# Substitutions in a nanobody modelled against a PAS domain-containing protein

Target, a PAS domain-containing protein from Bilateria: MPRLRCRRKFVIANARVENCAIIFCNDGFCHMCGYSRAEIMQKPCTCNFLYGPDTKRLAIAQMAQALLGSEERKVEINLYRKDEMAPCQFMFGKNIGLT

Starting nanobody (VHH): QVQLQESGGGLVQAGGSLRLSCATSTHLSSNYAMAWFRQAPGKEREFVAVLWLSDGSTDYANSVKNRFTISRDNAKNTVYLQMNSLKPEDTAVYYCAAFRGSRGVIIAVGEANWGQGTQVTVSS

Folding the sequences together gives this model.
């Protein structure tokens, strides 16, 4: 049986490029959102492929602003798994760098 | 501002091993992670491995899984990439990166969080 352990869910994006492209997503993130790594790679780090009807404009703007900022931020946002009509609440965090 | 310095690159024959080092100018607290990326000529920079300092957990790109091991010396500000069973397709400049994000879902790595890189060349 697989052992229970802490399961991280994340993507790493390259903030040095204009679209902040995703350059890695782990298996936990793929499982959480229902998309394969191939479907996620090189997409913008805003993960707009996860947006849906209950994804609030304010949350999208807060996430975009957090991704532009220099400090770690946390934004709660309703996103959608692949082929699902009900949202799941996600928390976005950004780490831009060491200061 | 933390400085990152990679070392340990070089020329090695296929099947060989190398150990890369990434030293930071200051101690990084447990809410940081350190990662390795690589970039071959004409290609996008790609993920290799990450080590989360909070709990020691790791993740690897499928192309290097079971061949590469990321680790840390607890007494030093240094993270290592042990590369075994090297193949010509592993030839690239290897970059280390450091970032906070032990609780984040999206980790954007900015210019200041990259090292300058170390060349690894694997000949057949």

Numbering is sequential along each chain, with no antibody scheme. Every structure and outcome here is computed, and none is measured.

In the starting model, the binder's CDR3 pairs its backbone with the target strand around Val11 and Ala13. The binder's CDR2 meets target Arg8 and Phe10, while framework Phe37 and Phe47 cover target Ile12, Ile23 and Phe24. Each variant is built on and compared with the template, the best design so far.

## 1. Leu28Asn

Binder Leu28, in CDR1, has no steady target contact. Its substitution with asparagine is predicted to be deleterious, and the starting design remains the template. The variant cannot be docked with confidence, and the contacts do not explain why.

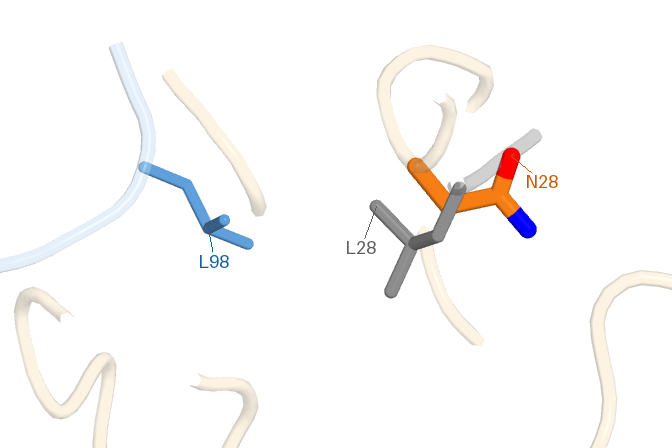
Leu28Asn near target Leu98, with the old side chain gray, the new one orange and target residues blue. Each close-up shows one of several predicted models, with close polar atoms joined by dashes; the discussion ignores those that don't recur across predictions.

## 2. Arg100Gln and Gly110Met

In CDR3, Arg100 forms a salt bridge with target Glu72, rests against target Asn95 and makes a backbone hydrogen bond to it. Gly110 only grazes target Ala15. The double variant scores below the template and is dropped. No reliable pose emerges, and either the lost charge or the added bulk could be responsible.

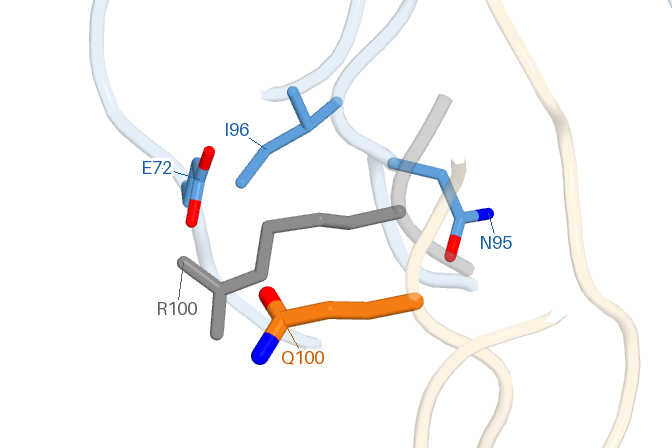
Arg100Gln with target Glu72, Asn95 and Ile96.

## 3. Asp59Thr

Asp59 of CDR2 lies against target Phe24. Threonine here gives a poorer predicted binder, which is set aside. Its placement on the target is uncertain, leaving the cause unresolved.

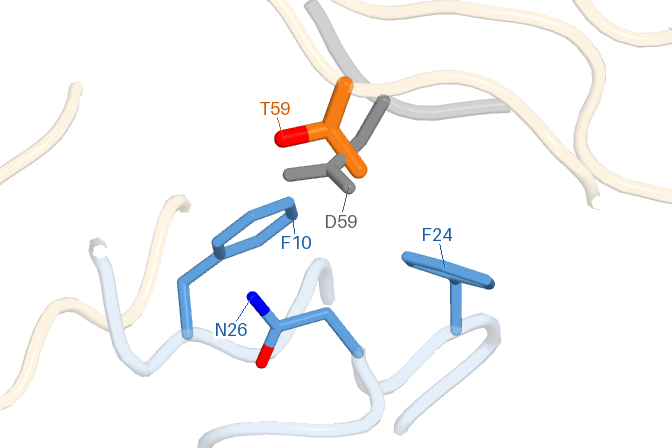
Asp59Thr with target Phe10, Phe24 and Asn26.

## 4. Trp52Phe

Trp52, also in CDR2, packs against target Arg8 and Phe10. The phenylalanine variant is a better predicted binder and becomes the template. Phe52 keeps the same partners. The smaller ring may fit more easily while still offering an aromatic face to the arginine and the neighbouring ring.

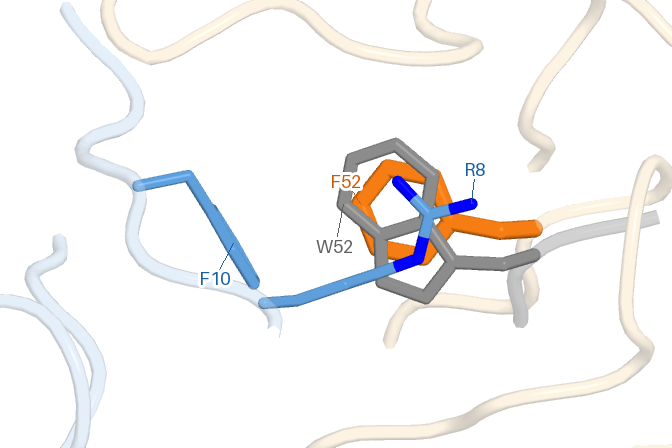
Trp52Phe with target Arg8 and Phe10.

## 5. Gly104Asp and Ile107Val

In CDR3, Gly104 brushes target Lys9, Phe10, Gly93 and Asn95. Ile107 lies on target Phe10 and Ile12 and pairs its backbone with Val11 and Ala13. Together the substitutions are predicted to be deleterious, so neither is kept.

The binder shifts, placing Asp104 against target Asn95 and Val107 against target Val11 and Leu67. Binder residues 105 and 107 lose their backbone bonds to the target strand. This disrupted pairing is a plausible cause, but it cannot be assigned to either substitution.

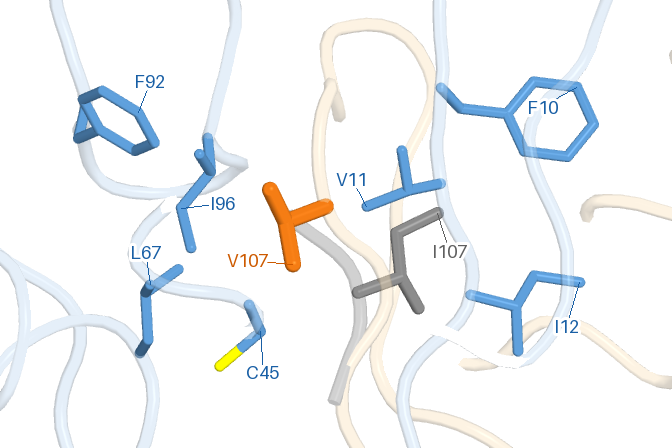
Ile107Val with target Phe10, Val11, Ile12 and Leu67.

## 6. Asp55Thr

Asp55 in CDR2 forms a salt bridge with target Arg8. With threonine, the design scores below the template and is discarded. Thr55 finds no lasting partner, the pose moves, and binder Ser54 and Ser102 also lose their hydrogen bonds to Arg8. The negative charge probably secures the arginine within this polar cluster.

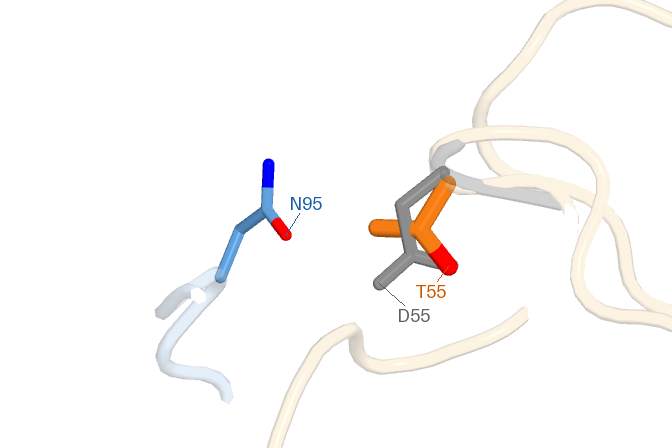
Asp55Thr with target Asn95.

## 7. Gly101Tyr and Ala108Leu

Both CDR3 positions touch the target only lightly, Gly101 at Arg8 and Asn95, and Ala108 around Ala13, Ala15 and Cys20. The pair is predicted to be neutral, and the template stands. Tyr101 remains peripheral, Leu108 reaches target Cys45 and Lys94, and binder Ser102 loses its backbone bond to target Arg8. The gain and loss may cancel.

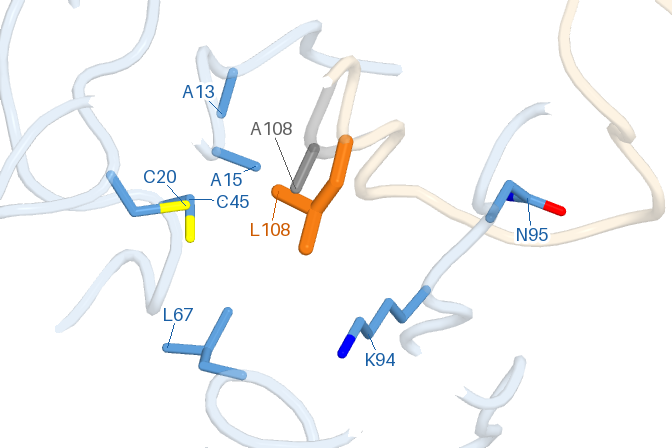
Ala108Leu with target Ala15, Cys20, Cys45 and Lys94.

## 8. Val105Gly

Val105 in CDR3 packs against target Phe29 and Phe92, with backbone bonds to Val11 and Gly93. The glycine variant scores level with the template and is not adopted.

In a shifted pose, Gly105 makes little contact and binder Ile106 leaves target Val11 and Cys45. Binder Val50 and Phe99 meet target Ile12, and binder Asp59 meets target Phe10, which may compensate.

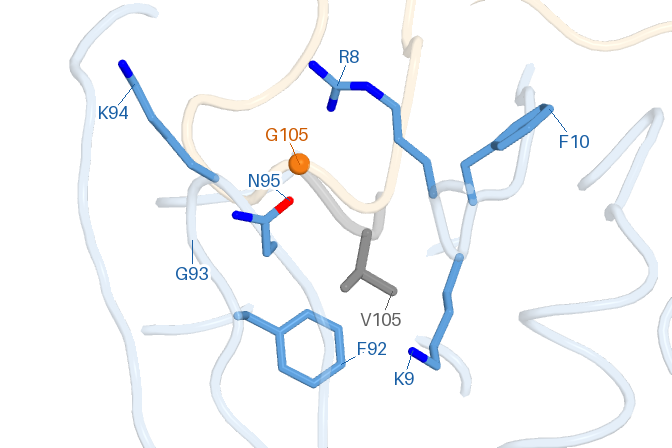
Val105Gly with target Arg8, Phe92 and Gly93.

## 9. Ile107His and Gly110Gln

Ile107 covers target Phe10 and Ile12 from within the paired CDR3 segment, while Gly110 skims target Ala15 and Arg16. This combination is predicted to be beneficial, and both substitutions enter the template.

His107 retains target Phe10 and the backbone bonds to Val11 and Ala13, whereas Gln110 makes only slight contact. Binder Phe99 now meets target Ile12, and framework Trp114 settles against target Asn14 and Ile23. This broader packing may explain the gain, though neither substitution is tested alone.

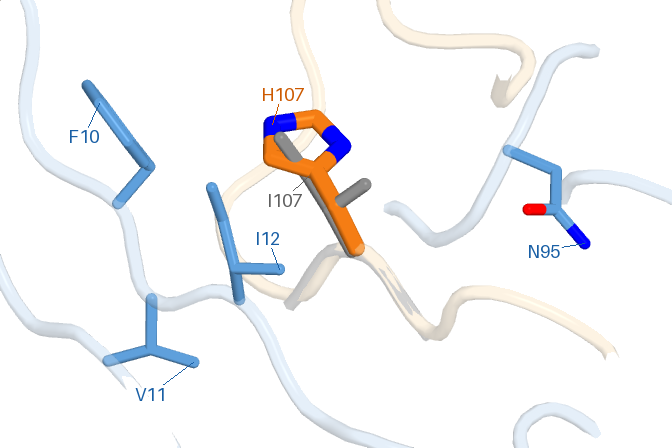
Ile107His with target Phe10, Val11 and Ile12.

## 10. Arg100Met

In the current template, CDR3 residue Arg100 rests on target Asn95 without its earlier salt bridge. Methionine leaves the prediction essentially unchanged and is not carried forward. Met100 just reaches target Glu72 and Asn95, suggesting that the positive charge contributes little in this background.

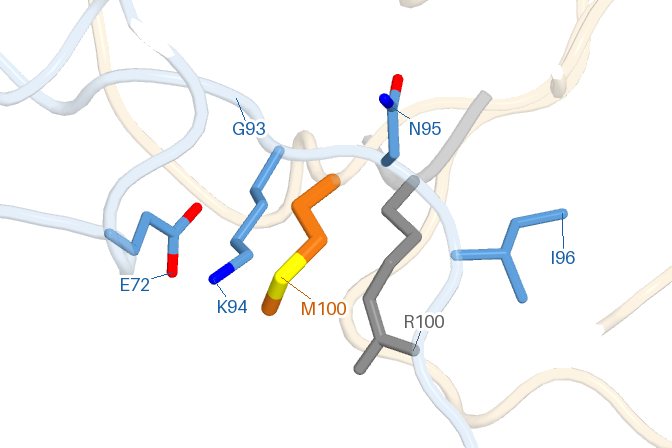
Arg100Met with target Glu72 and Asn95.

## 11. Val109Gln

Val109 of CDR3 hydrogen-bonds through its backbone to target Ala13 and Ala15. The glutamine variant is a poorer predicted binder, so valine stays. The backbone bonds survive, but binder Trp114 loses contact with target Asn14. Valine's β-branched side chain may better support the extended loop and the packing beside it.

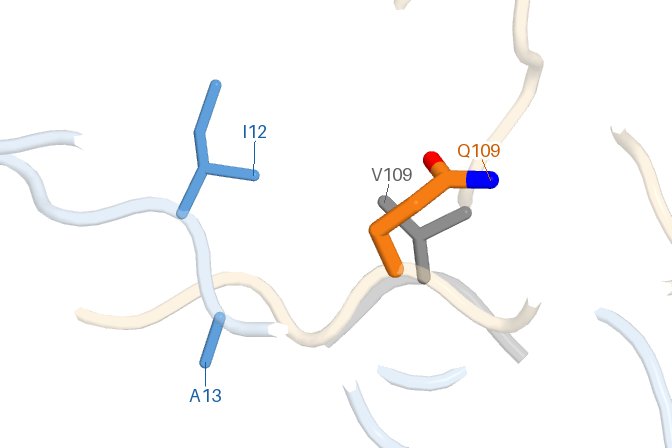
Val109Gln with target Ile12 and Ala13.

## 12. Phe52Leu and Phe99Gly

Phe52 in CDR2 contacts target Arg8 and Phe10, and Phe99 in CDR3 contacts target Ile12. Replacing both gives a design that scores far below the template and is abandoned. The modelling yields no dependable pose. Removing aromatic surface from both loops is a likely cause, although the individual contributions are unknown.

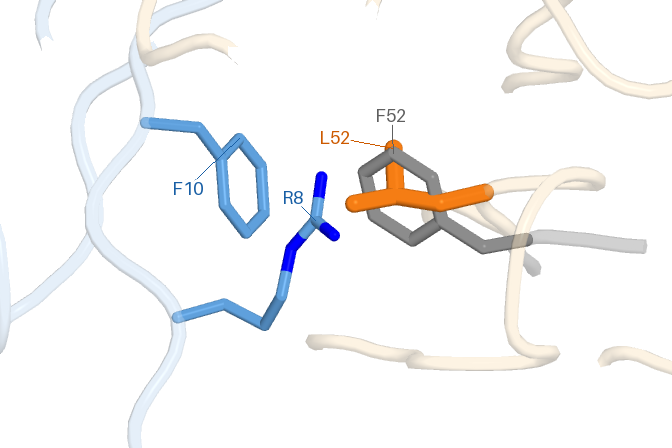
Phe52Leu with target Arg8 and Phe10.

## 13. Val50Tyr

Val50 of CDR2 sits against target Phe10. Tyrosine is predicted to be neutral, and the template is retained. Tyr50 and binder Phe37 both gain target Phe24, but binder Phe47 leaves target Ile12 and Ser102 loses its bond to target Arg8. The larger ring seems to redistribute contacts without net benefit.

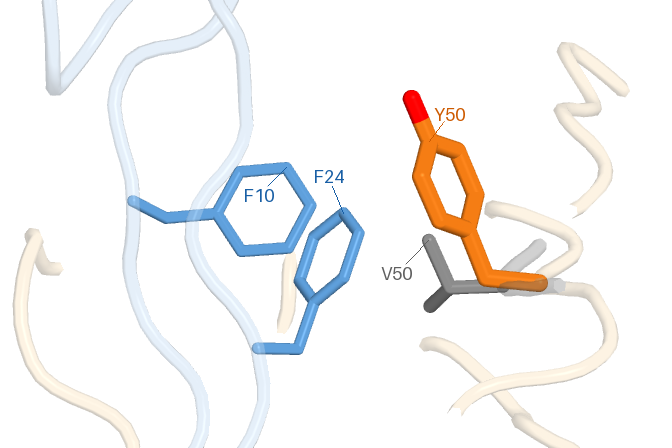
Val50Tyr with target Phe10 and Phe24.

## 14. Ala108Ile

Ala108 in CDR3 makes only glancing contact with target Ala13, Cys20, Lys94 and Asn95. Isoleucine yields a better predicted binder, which takes over as the template.

Ile108 packs against target Ala15, Cys20 and Leu67, and binder Ser102 gains a hydrogen bond to target Glu72. The branched side chain probably fills a hydrophobic hollow that alanine leaves open. Leucine contacted different residues in variant 7, so shape may matter, although that variant had another template and a second substitution.

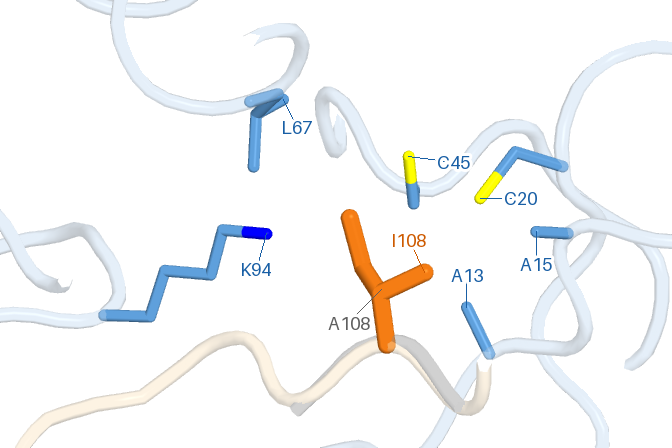
Ala108Ile with target Ala15, Cys20 and Leu67.

## 15. Gly101Leu

Gly101 of CDR3 lies at the fringe of target Arg8 and Glu72. Leucine is predicted to be strongly deleterious, and glycine is kept.

Leu101 hardly touches the target, yet the pose changes. Binder Arg100 regains its salt bridge with target Glu72, but binder Phe47, Ser102 and Ile106 lose target Ile12, Glu72 and Leu67, respectively. Leucine may distort the loop in this template. Bulk alone is an insufficient explanation, since tyrosine was tolerated in variant 7.

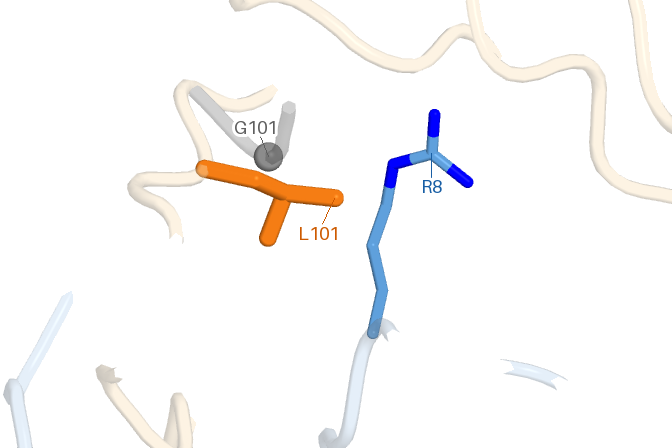
Gly101Leu with target Arg8.

## 16. Val105Gly and Ile106Val

In CDR3, Val105 contacts target Phe29 and Phe92, while Ile106 nestles among target Val11, Cys45, Cys47, Leu67 and Phe92. The double variant scores below the template and is not retained.

Gly105 forms backbone bonds with target Lys9 and Val11 but loses the aromatic contacts. Val106 no longer reaches the target cysteines, and binder Ser102 parts from target Glu72. Val105Gly alone was neutral on an earlier template, which suggests, without proving, that shortening Ile106 contributes.

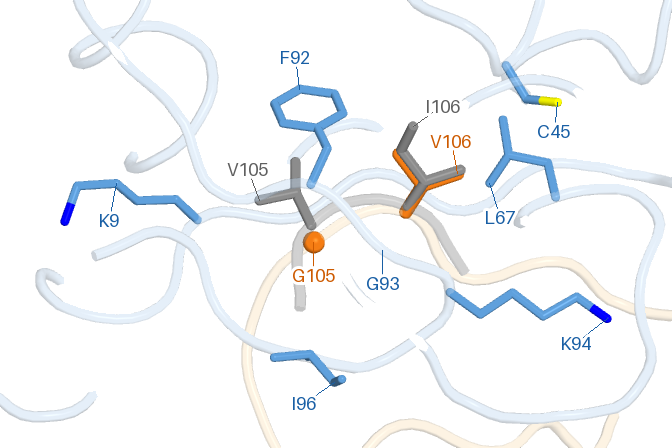
Ile106Val and Val105Gly with target Lys9, Cys45, Leu67 and Phe92.

## 17. Ile108Tyr

Ile108 of CDR3 occupies the space by target Ala15, Cys20 and Leu67. Tyrosine makes a poorer predicted binder, leaving the template as it is. Tyr108 keeps these partners and adds target Cys45, but binder Trp114 loses target Asn14. The ring may be too large to fit without disturbing nearby packing.

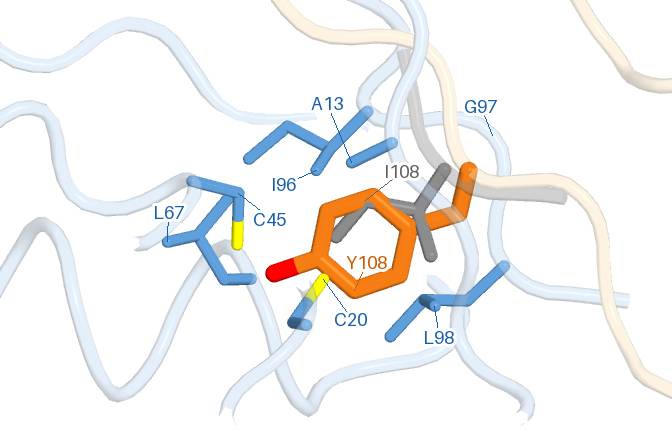
Ile108Tyr with target Cys20, Cys45 and Leu67.

## The resulting design

The best design overall is variant 14: QVQLQESGGGLVQAGGSLRLSCATSTHLSSNYAMAWFRQAPGKEREFVAVLFLSDGSTDYANSVKNRFTISRDNAKNTVYLQMNSLKPEDTAVYYCAAFRGSRGVIHIVQEANWGQGTQVTVSS

It carries Trp52Phe, Ile107His, Ala108Ile and Gly110Gln. It is a far better predicted binder than the starting nanobody, with a moderately confident modelled interface.

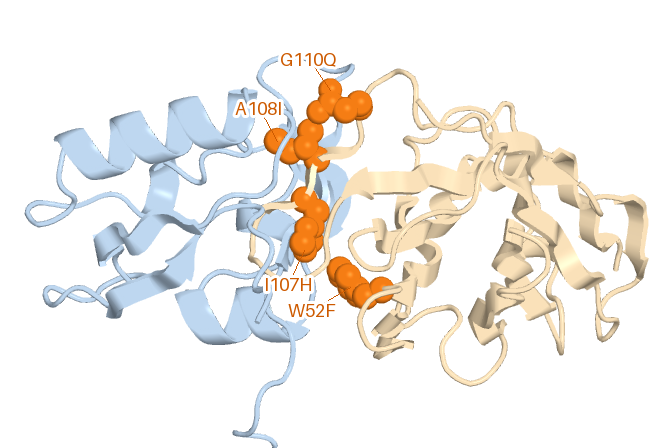
The final complex, with the target pale blue, the binder pale orange and the side chains that differ from the start as orange spheres.

## What the predictions favor

The predictions favor an extended CDR3 in which binder residues 105, 107 and 109 pair with the target backbone at Val11, Ala13 and Ala15. Isoleucine suits binder position 106, among target Val11, Cys45, Cys47, Leu67 and Phe92, and position 108, against target Ala15, Cys20 and Leu67. Valine is preferred to glutamine at 109, while His107 and Gln110 are supported only as a pair.

At target Arg8 and Phe10, the models prefer phenylalanine to tryptophan at binder position 52, and an acidic Asp55 beside the hydrogen-bonding Ser54 and Ser57. The binder's aromatic Phe37, Phe47, Phe99 and Trp114 cover the largely hydrophobic surface formed by target Ile12, Ile23 and Phe24.

Changes to avoid in the binder include removing the charge at 55, stripping the rings from 52 and 99 together, and placing leucine at 101 or tyrosine at 108. Leu28 and Asp59 are also worth retaining, for reasons the contacts leave unclear. Added bulk brings no predicted benefit where it displaces packing elsewhere.